# Interface mutations in a minibinder against a Planctomycetota response regulatory domain

Target, from a response regulatory domain-containing protein of Planctomycetota: MSESLDSSYSATIPDCPDPVEQATILAIDDDPDISRTIELRFRQYNVEVLQAFHGMHGFALAAEKNPDVIITDLRMPQGEGDYVVECLKRNSQTSHIPIIVLTGRRDDHLRRRLRNLGIDEYLTKPVAFDDLREAVGRYVDLREKANDD

Starting minibinder, 66 residues: MSEEEKEAVREMEEKLKEFEEHVKKYPEYKKYPIQFLENFLDYKRDYFSEEIYERFQKAIEELKKR

The site spans two helices of the target and their neighboring loops. One helix presents a largely nonpolar surface of G55, M56, F59 and A60, bordered by H54, H57 and E64. The other contributes Y83, V84 and C87, with the charged E80 and E86 nearby.

The binder's second helix lies across this surface, with Y32, P33, F36, L37, F40 and Y43 facing the target. Its first helix adds K15, F19 and H22. All structures and contacts described here, and every gain, loss or tie in binding, are computed estimates rather than measurements. Each design is made from, and compared with, the best one so far, called the working design.

## Design 1: E14Y

Following E14Y, the complex shows improved predicted binding. Binder E14, in the first helix, has no stable contact with the target, whereas Y14 rests against target loop residues P77 and Q78. The aromatic ring probably helps by covering surface that the glutamate leaves unused. Meanwhile, target Y83 gains a contact with binder K15 and loses one with binder N39. E14Y is carried forward.

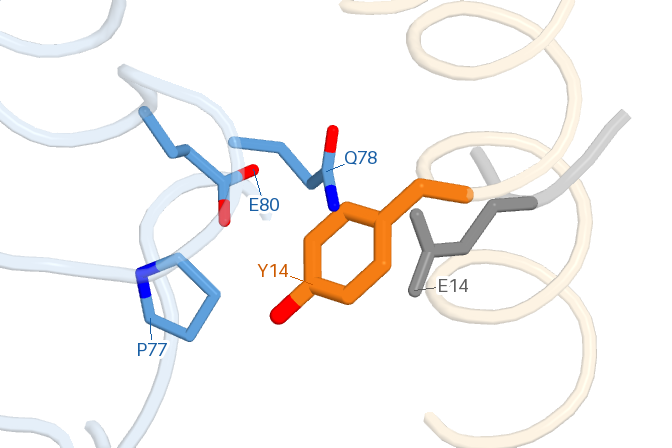
E14Y is shown with the old side chain in gray, the new one in orange, and target P77, Q78 and E80 in blue. Here and below, any dashes link polar atoms that lie close in one sampled model; the description keeps to bonds found in a majority of the models.

## Design 2: F19E and F36L

The predicted effect of F19E with F36L, judged against the working design, is a large reduction in binding. Binder F19 normally lies against target M56, while binder F36 sits between the target helices among G55, M56, F59, Y83, V84 and C87. The mutant cannot be placed reliably, so its contacts are unknown. A charge beside the methionine and a smaller central side chain could each be harmful, but this pair does not separate them. Neither is kept.

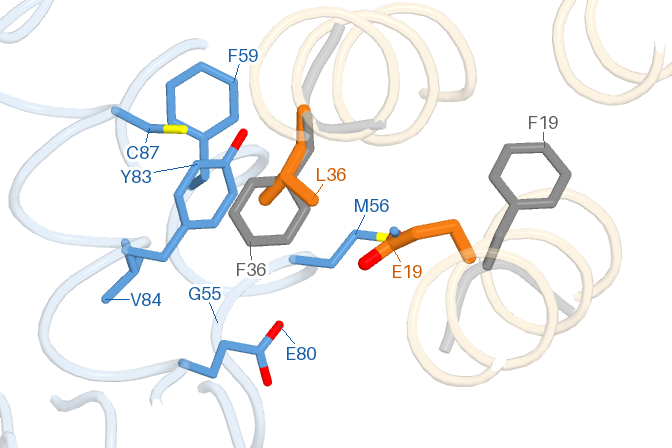
F36L and F19E are overlaid on the earlier design's pose, near target residues including M56, F59 and Y83.

## Design 3: H22N

The H22N design is predicted to underperform the working design. Binder H22, in the first helix, leans on target H57, while the shorter asparagine only grazes target H54 and H57. Asparagine retains hydrogen-bonding groups but apparently cannot replace the ring's packing surface. H22 stays.

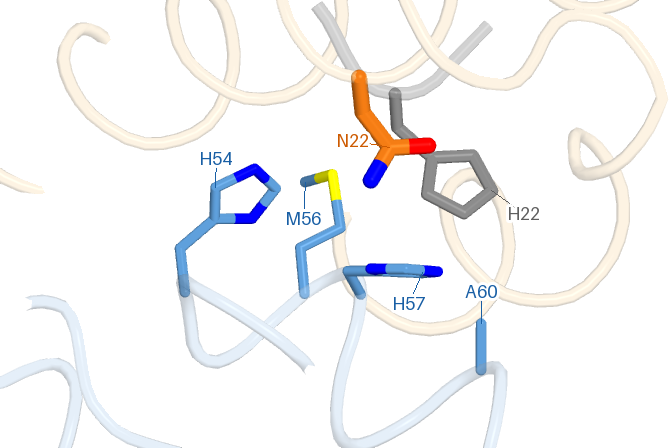
H22N is shown beside target H54, M56, H57 and A60.

## Design 4: F40L

Following F40L, modelled binding is greatly impaired. Binder F40, in the second helix, contacts target Y83 through both packing and a backbone hydrogen bond. With leucine, no dependable bound arrangement emerges. Because leucine is also nonpolar, the result suggests that the size or flat shape of the ring matters here. F40 is retained.

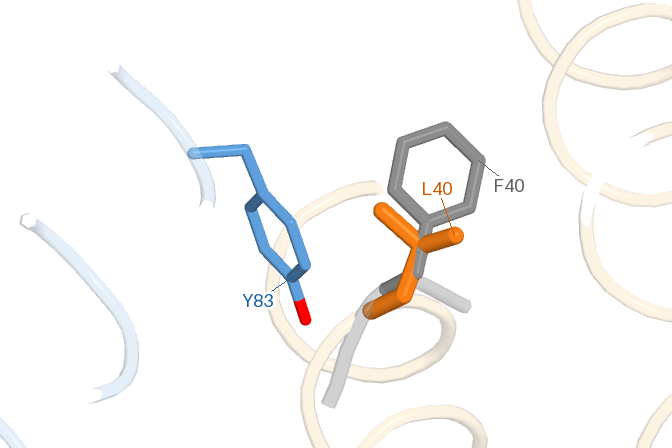
F40L is shown next to target Y83.

## Design 5: H22N and Y32L

The effect of combining H22N and Y32L is a large drop in predicted binding. In the working design, binder Y32 spreads over target F59, A60, A63 and E64 and hydrogen-bonds to target Q93. Leucine has neither its broad ring nor its hydroxyl, and the mutant's position on the target is uncertain. H22N alone costs less, which suggests that Y32L adds to the damage, although it is not tested separately. Both are discarded.

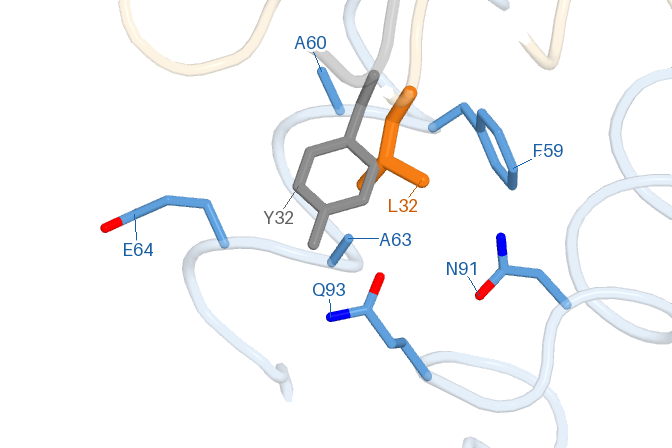
Y32L is shown with target F59, A60, A63, E64, N91 and Q93.

## Design 6: F36R

With F36R, the binder falls far behind the working design in predicted binding. Binder F36 occupies the mostly nonpolar space between target M56, F59 and V84, and the arginine variant yields no convincing complex. A likely reason is that burying arginine strips water from a charged group, a cost that nearby target E80 apparently does not offset. The mutation is rejected.

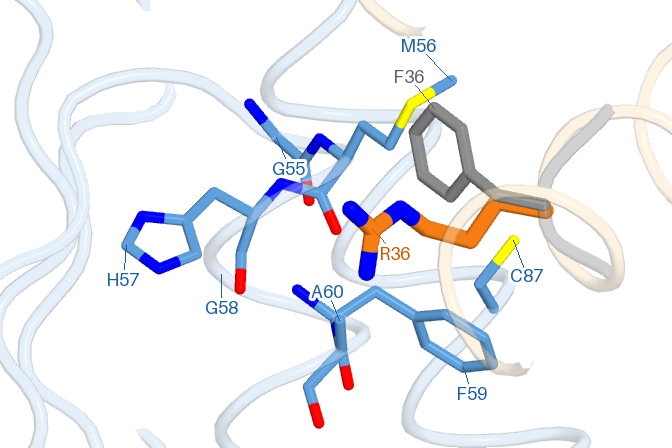
F36R is superimposed on the earlier design's pose, with target G55 through A60 and C87.

## Design 7: F36V

Following F36V, the computed complex shows severely impaired binding, and the binder has no well-defined placement. Valine keeps binder position 36 nonpolar, but it is probably too short to span target F59 and Y83 as phenylalanine does. Its branching close to the backbone also suits helices poorly. The working design is unchanged.

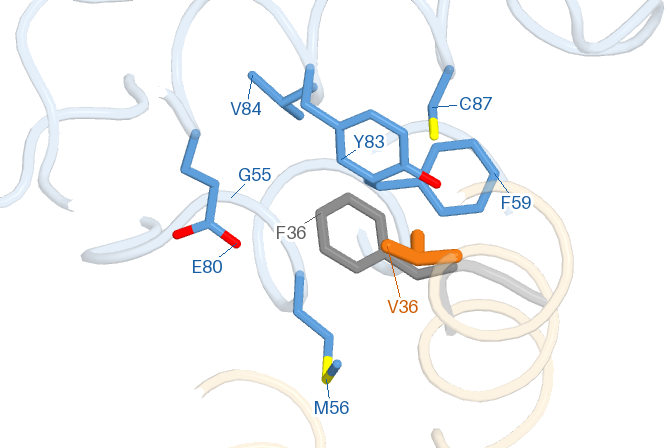
F36V is overlaid on the earlier design's pose, among target residues including M56, F59, Y83 and V84.

## Design 8: Y26Q and P33Y

The predicted effect of Y26Q with P33Y, relative to the working design, is a large improvement in binding. Binder Y26, in the loop after the first helix, rests on target H57, which Q26 only brushes. In the second helix, binder Y33 preserves the proline's contacts with target M56 and A60 and adds a hydrogen bond to target H57.

The surroundings adjust as well. Binder H22 now meets target H54 and M56, binder Y29 reaches target H57, and binder Y32 loses its hydrogen bond to target Q93. Tyrosine plausibly suits position 33 because it can cover a nonpolar patch and bond to its polar edge, and removing proline may also steady the helix. The gain nevertheless belongs to the pair, and both mutations are carried forward.

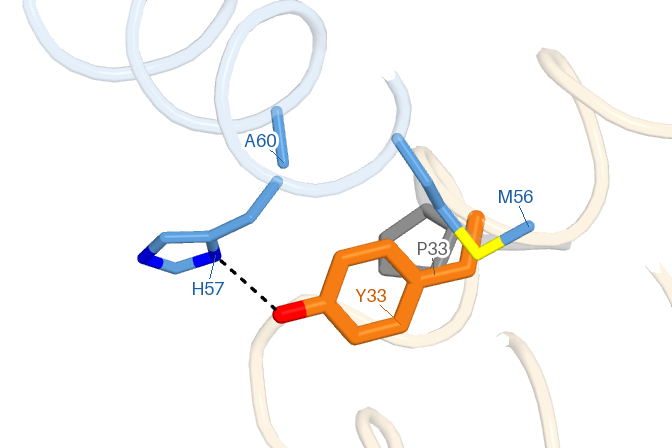
P33Y is shown against target M56, H57 and A60.

## Design 9: K15Q and Y43R

The design carrying K15Q and Y43R is predicted to underperform the new working design by a wide margin. Binder K15 lies against target Y83, whereas Q15 hydrogen-bonds to target E80. Binder R43 keeps the tyrosine's contacts with target Y83 and E86 and adds a salt bridge to the latter. Binder F36 also loses contact with target E80.

The new polar interactions thus bring no net benefit, perhaps because they compete with water and replace better packing. Neither mutation is adopted.

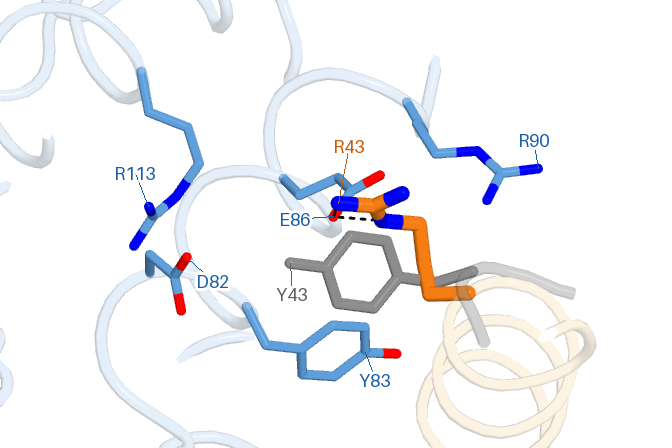
Y43R is shown with target D82, Y83, E86, R90 and R113.

## Design 10: K15Q

Following K15Q alone, predicted binding is impaired. The lysine's packing against target Y83 gives way to glancing contacts with target M56 and E80, and binder F36 again loses touch with target E80. Lysine may fit because it combines a long aliphatic stem with a positive charge near that glutamate. The loss is smaller than in design 9, suggesting that Y43R carries its own cost there. K15 stays.

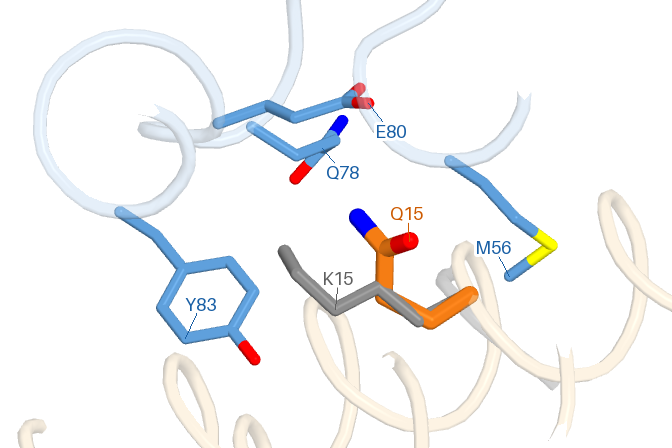
K15Q is shown near target M56, Q78, E80 and Y83.

## Design 11: F36E and L37I

The effect of F36E with L37I on computed binding is a steep reduction. Binder F36 and L37 both contact target M56 in the working design, and the mutant has no trustworthy binding geometry. Burying a carboxylate close to target E80 is a plausible cause, but any contribution from the differently branched isoleucine remains unresolved. Both mutations are dropped.

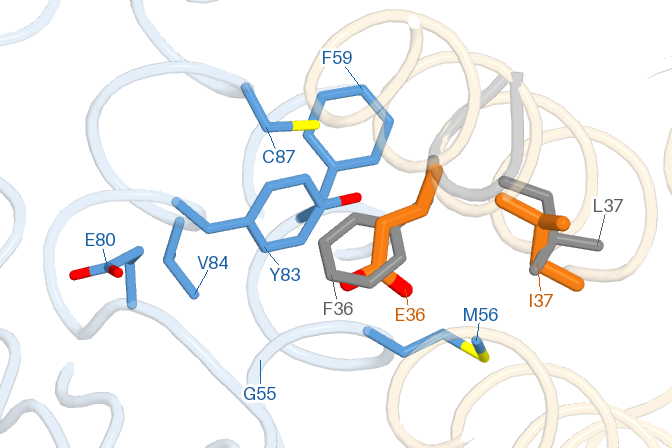
F36E and L37I are shown among target residues including M56, F59, E80 and Y83.

## Design 12: F19K

The F19K design stands far below the working design in predicted binding. The first helix loses the ring that covers target M56, and the binder can no longer be positioned with confidence. Together with design 2, where the opposite charge accompanies another mutation, this suggests that binder position 19 needs a nonpolar partner for the methionine. F19 is kept.

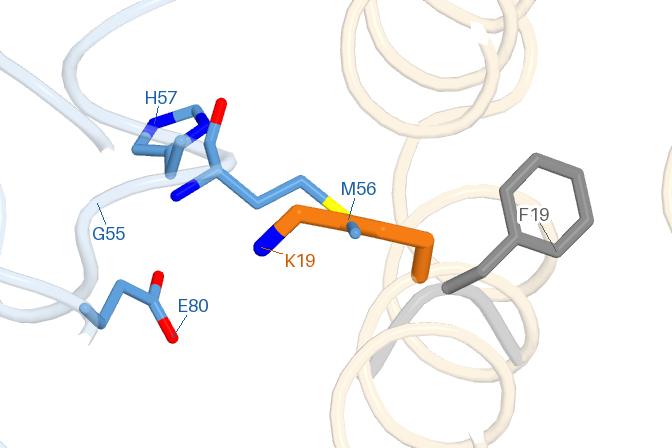
F19K is superimposed on the earlier design's pose, beside target G55, M56, H57 and E80.

## Design 13: F36M

Following F36M, expected binding is much weaker, and no reliable set of contacts emerges. Methionine is nonpolar and fairly large, but its flexible chain does not reproduce a rigid, flat ring. Every replacement tried at binder position 36, whether charged or aliphatic, belongs to a design that fares far worse. The common explanation may be that the space between the target helices closely fits phenylalanine, which remains in place.

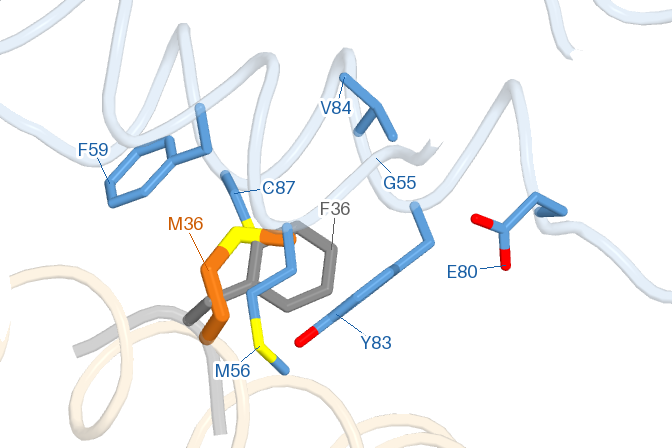
F36M is shown with target G55, M56, F59, E80, Y83, V84 and C87.

## Design 14: Y14E and Y33P

The predicted effect of the reversions Y14E and Y33P is a large reduction in binding. Binder position 14 loses its contact with target Q78. Binder P33 still touches target M56 but lacks the tyrosine's packing against target A60 and hydrogen bond to target H57. Binder K15 also parts from target Y83, and binder H22 from target H54 and M56.

Some earlier interactions return, including a salt bridge between binder K15 and target E80, but they do not compensate. This design differs from the start only by Y26Q, so that mutation alone cannot account for the working design's advantage. Both tyrosines are retained.

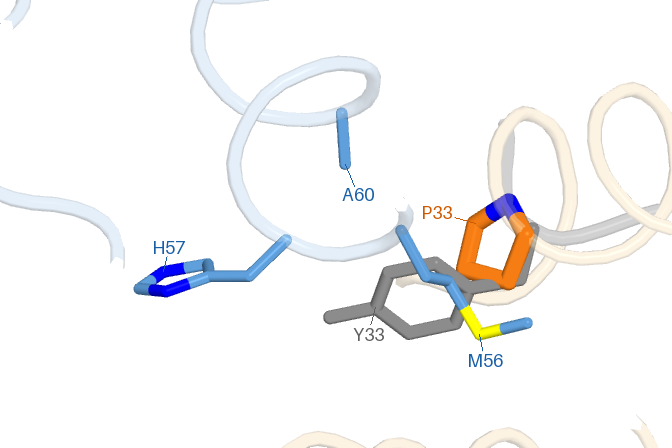
Y33P is shown beside target M56, H57 and A60.

## Design 15: E18I

The E18I design roughly matches the working design in predicted binding. Binder E18, in the first helix, hydrogen-bonds to target H54 and touches target M56, but it sits near the like charge of target E80. Isoleucine removes that charge and contacts both target H54 and M56, without the hydrogen bond. Binder H22 shifts from target M56 to H57, and binder Y33 loses its bond to that histidine. Gains and losses may cancel, and E18 stays.

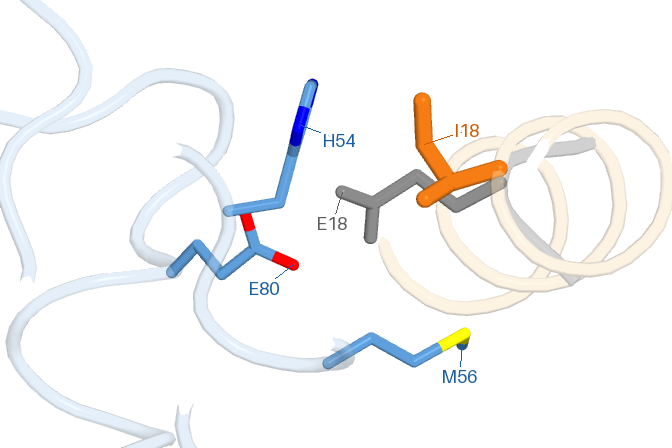
E18I is shown with target H54, M56 and E80.

## Design 16: H22Q

Following H22Q, modelled binding is essentially unchanged. Binder Q22 keeps the histidine's contact with target M56 but not with target H54, and the hydrogen bond from binder Y33 to target H57 disappears. Glutamine's extra length may explain why it is tolerated where asparagine is not, although H22N is tested on an earlier working design. H22Q is not adopted.

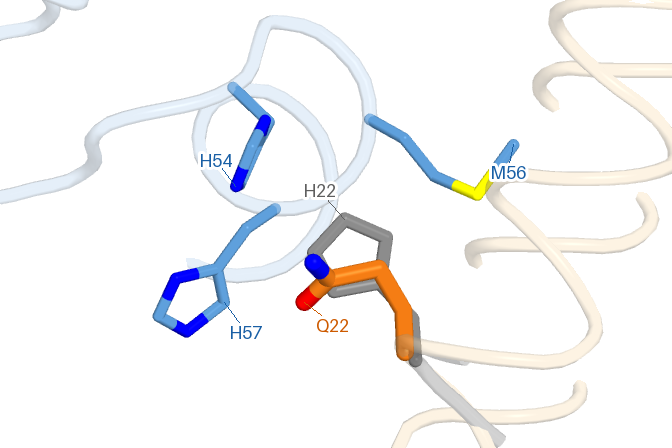
H22Q is shown near target H54, M56 and H57.

## Design 17: E18S

The predicted effect of E18S on binding, judged against the working design, is about neutral. Serine still touches target M56, while losing both the hydrogen bond to target H54 and the unfavorable charge near target E80. Binder H22 gains contact with target H57, and binder Y33 again loses its bond to that residue. Position 18 appears tolerant of quite different side chains, and the working design stands.

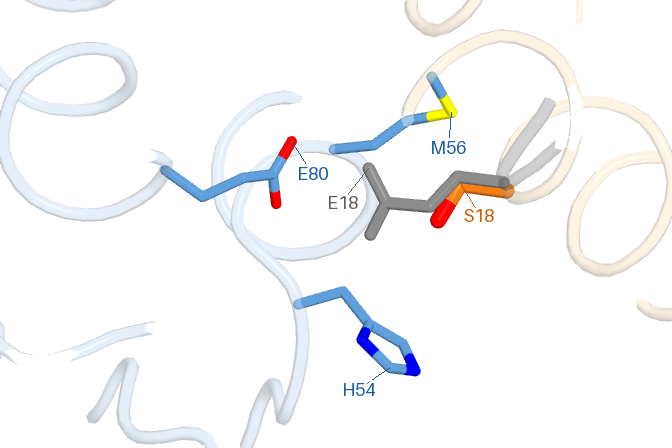
E18S is shown beside target H54, M56 and E80.

## Final design: E14Y, Y26Q and P33Y

The best design overall is design 8, which carries E14Y, Y26Q and P33Y. It is predicted to bind far better than the starting minibinder, and its interface is modelled with confidence. At the margins, binder E11 touches target Q78, binder Y32 hydrogen-bonds to target E64, and binder D42 forms a salt bridge with target R90.

Final sequence: MSEEEKEAVREMEYKLKEFEEHVKKQPEYKKYYIQFLENFLDYKRDYFSEEIYERFQKAIEELKKR

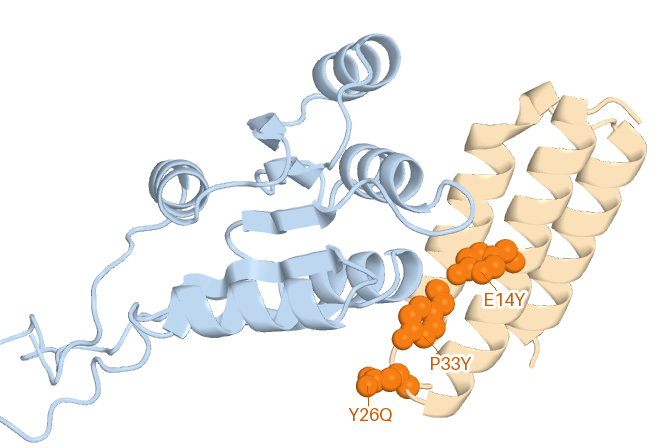
The final complex is shown with the target in pale blue, the binder in pale orange, and the side chains introduced by E14Y, Y26Q and P33Y as orange spheres.

## What the target wants from a binder

The predictions favor aromatic coverage of the target's nonpolar surface. The core consists of binder F36 between the target helices, F19 against target M56, and F40 against target Y83. Binder Y32 and Y43 also appear worth preserving, although that evidence comes from paired mutations.

Around this core, the predictions favor a tyrosine at binder position 14, reaching the target loop at Q78, and a lysine at position 15 near target E80 and Y83. They also favor binder Y33 over target M56 and A60, in combination with Q26. Its hydrogen bond to target H57 seems dispensable, since it vanishes in designs with similar predicted binding. Binder position 22 accepts histidine or glutamine, and position 18 accepts glutamate, isoleucine or serine.

The changes to avoid, by these estimates, are charges at binder positions 19 and 36, aliphatic substitutes for F36 or F40, and a short asparagine at position 22. An added salt bridge or hydrogen bond is not enough to justify giving up existing packing.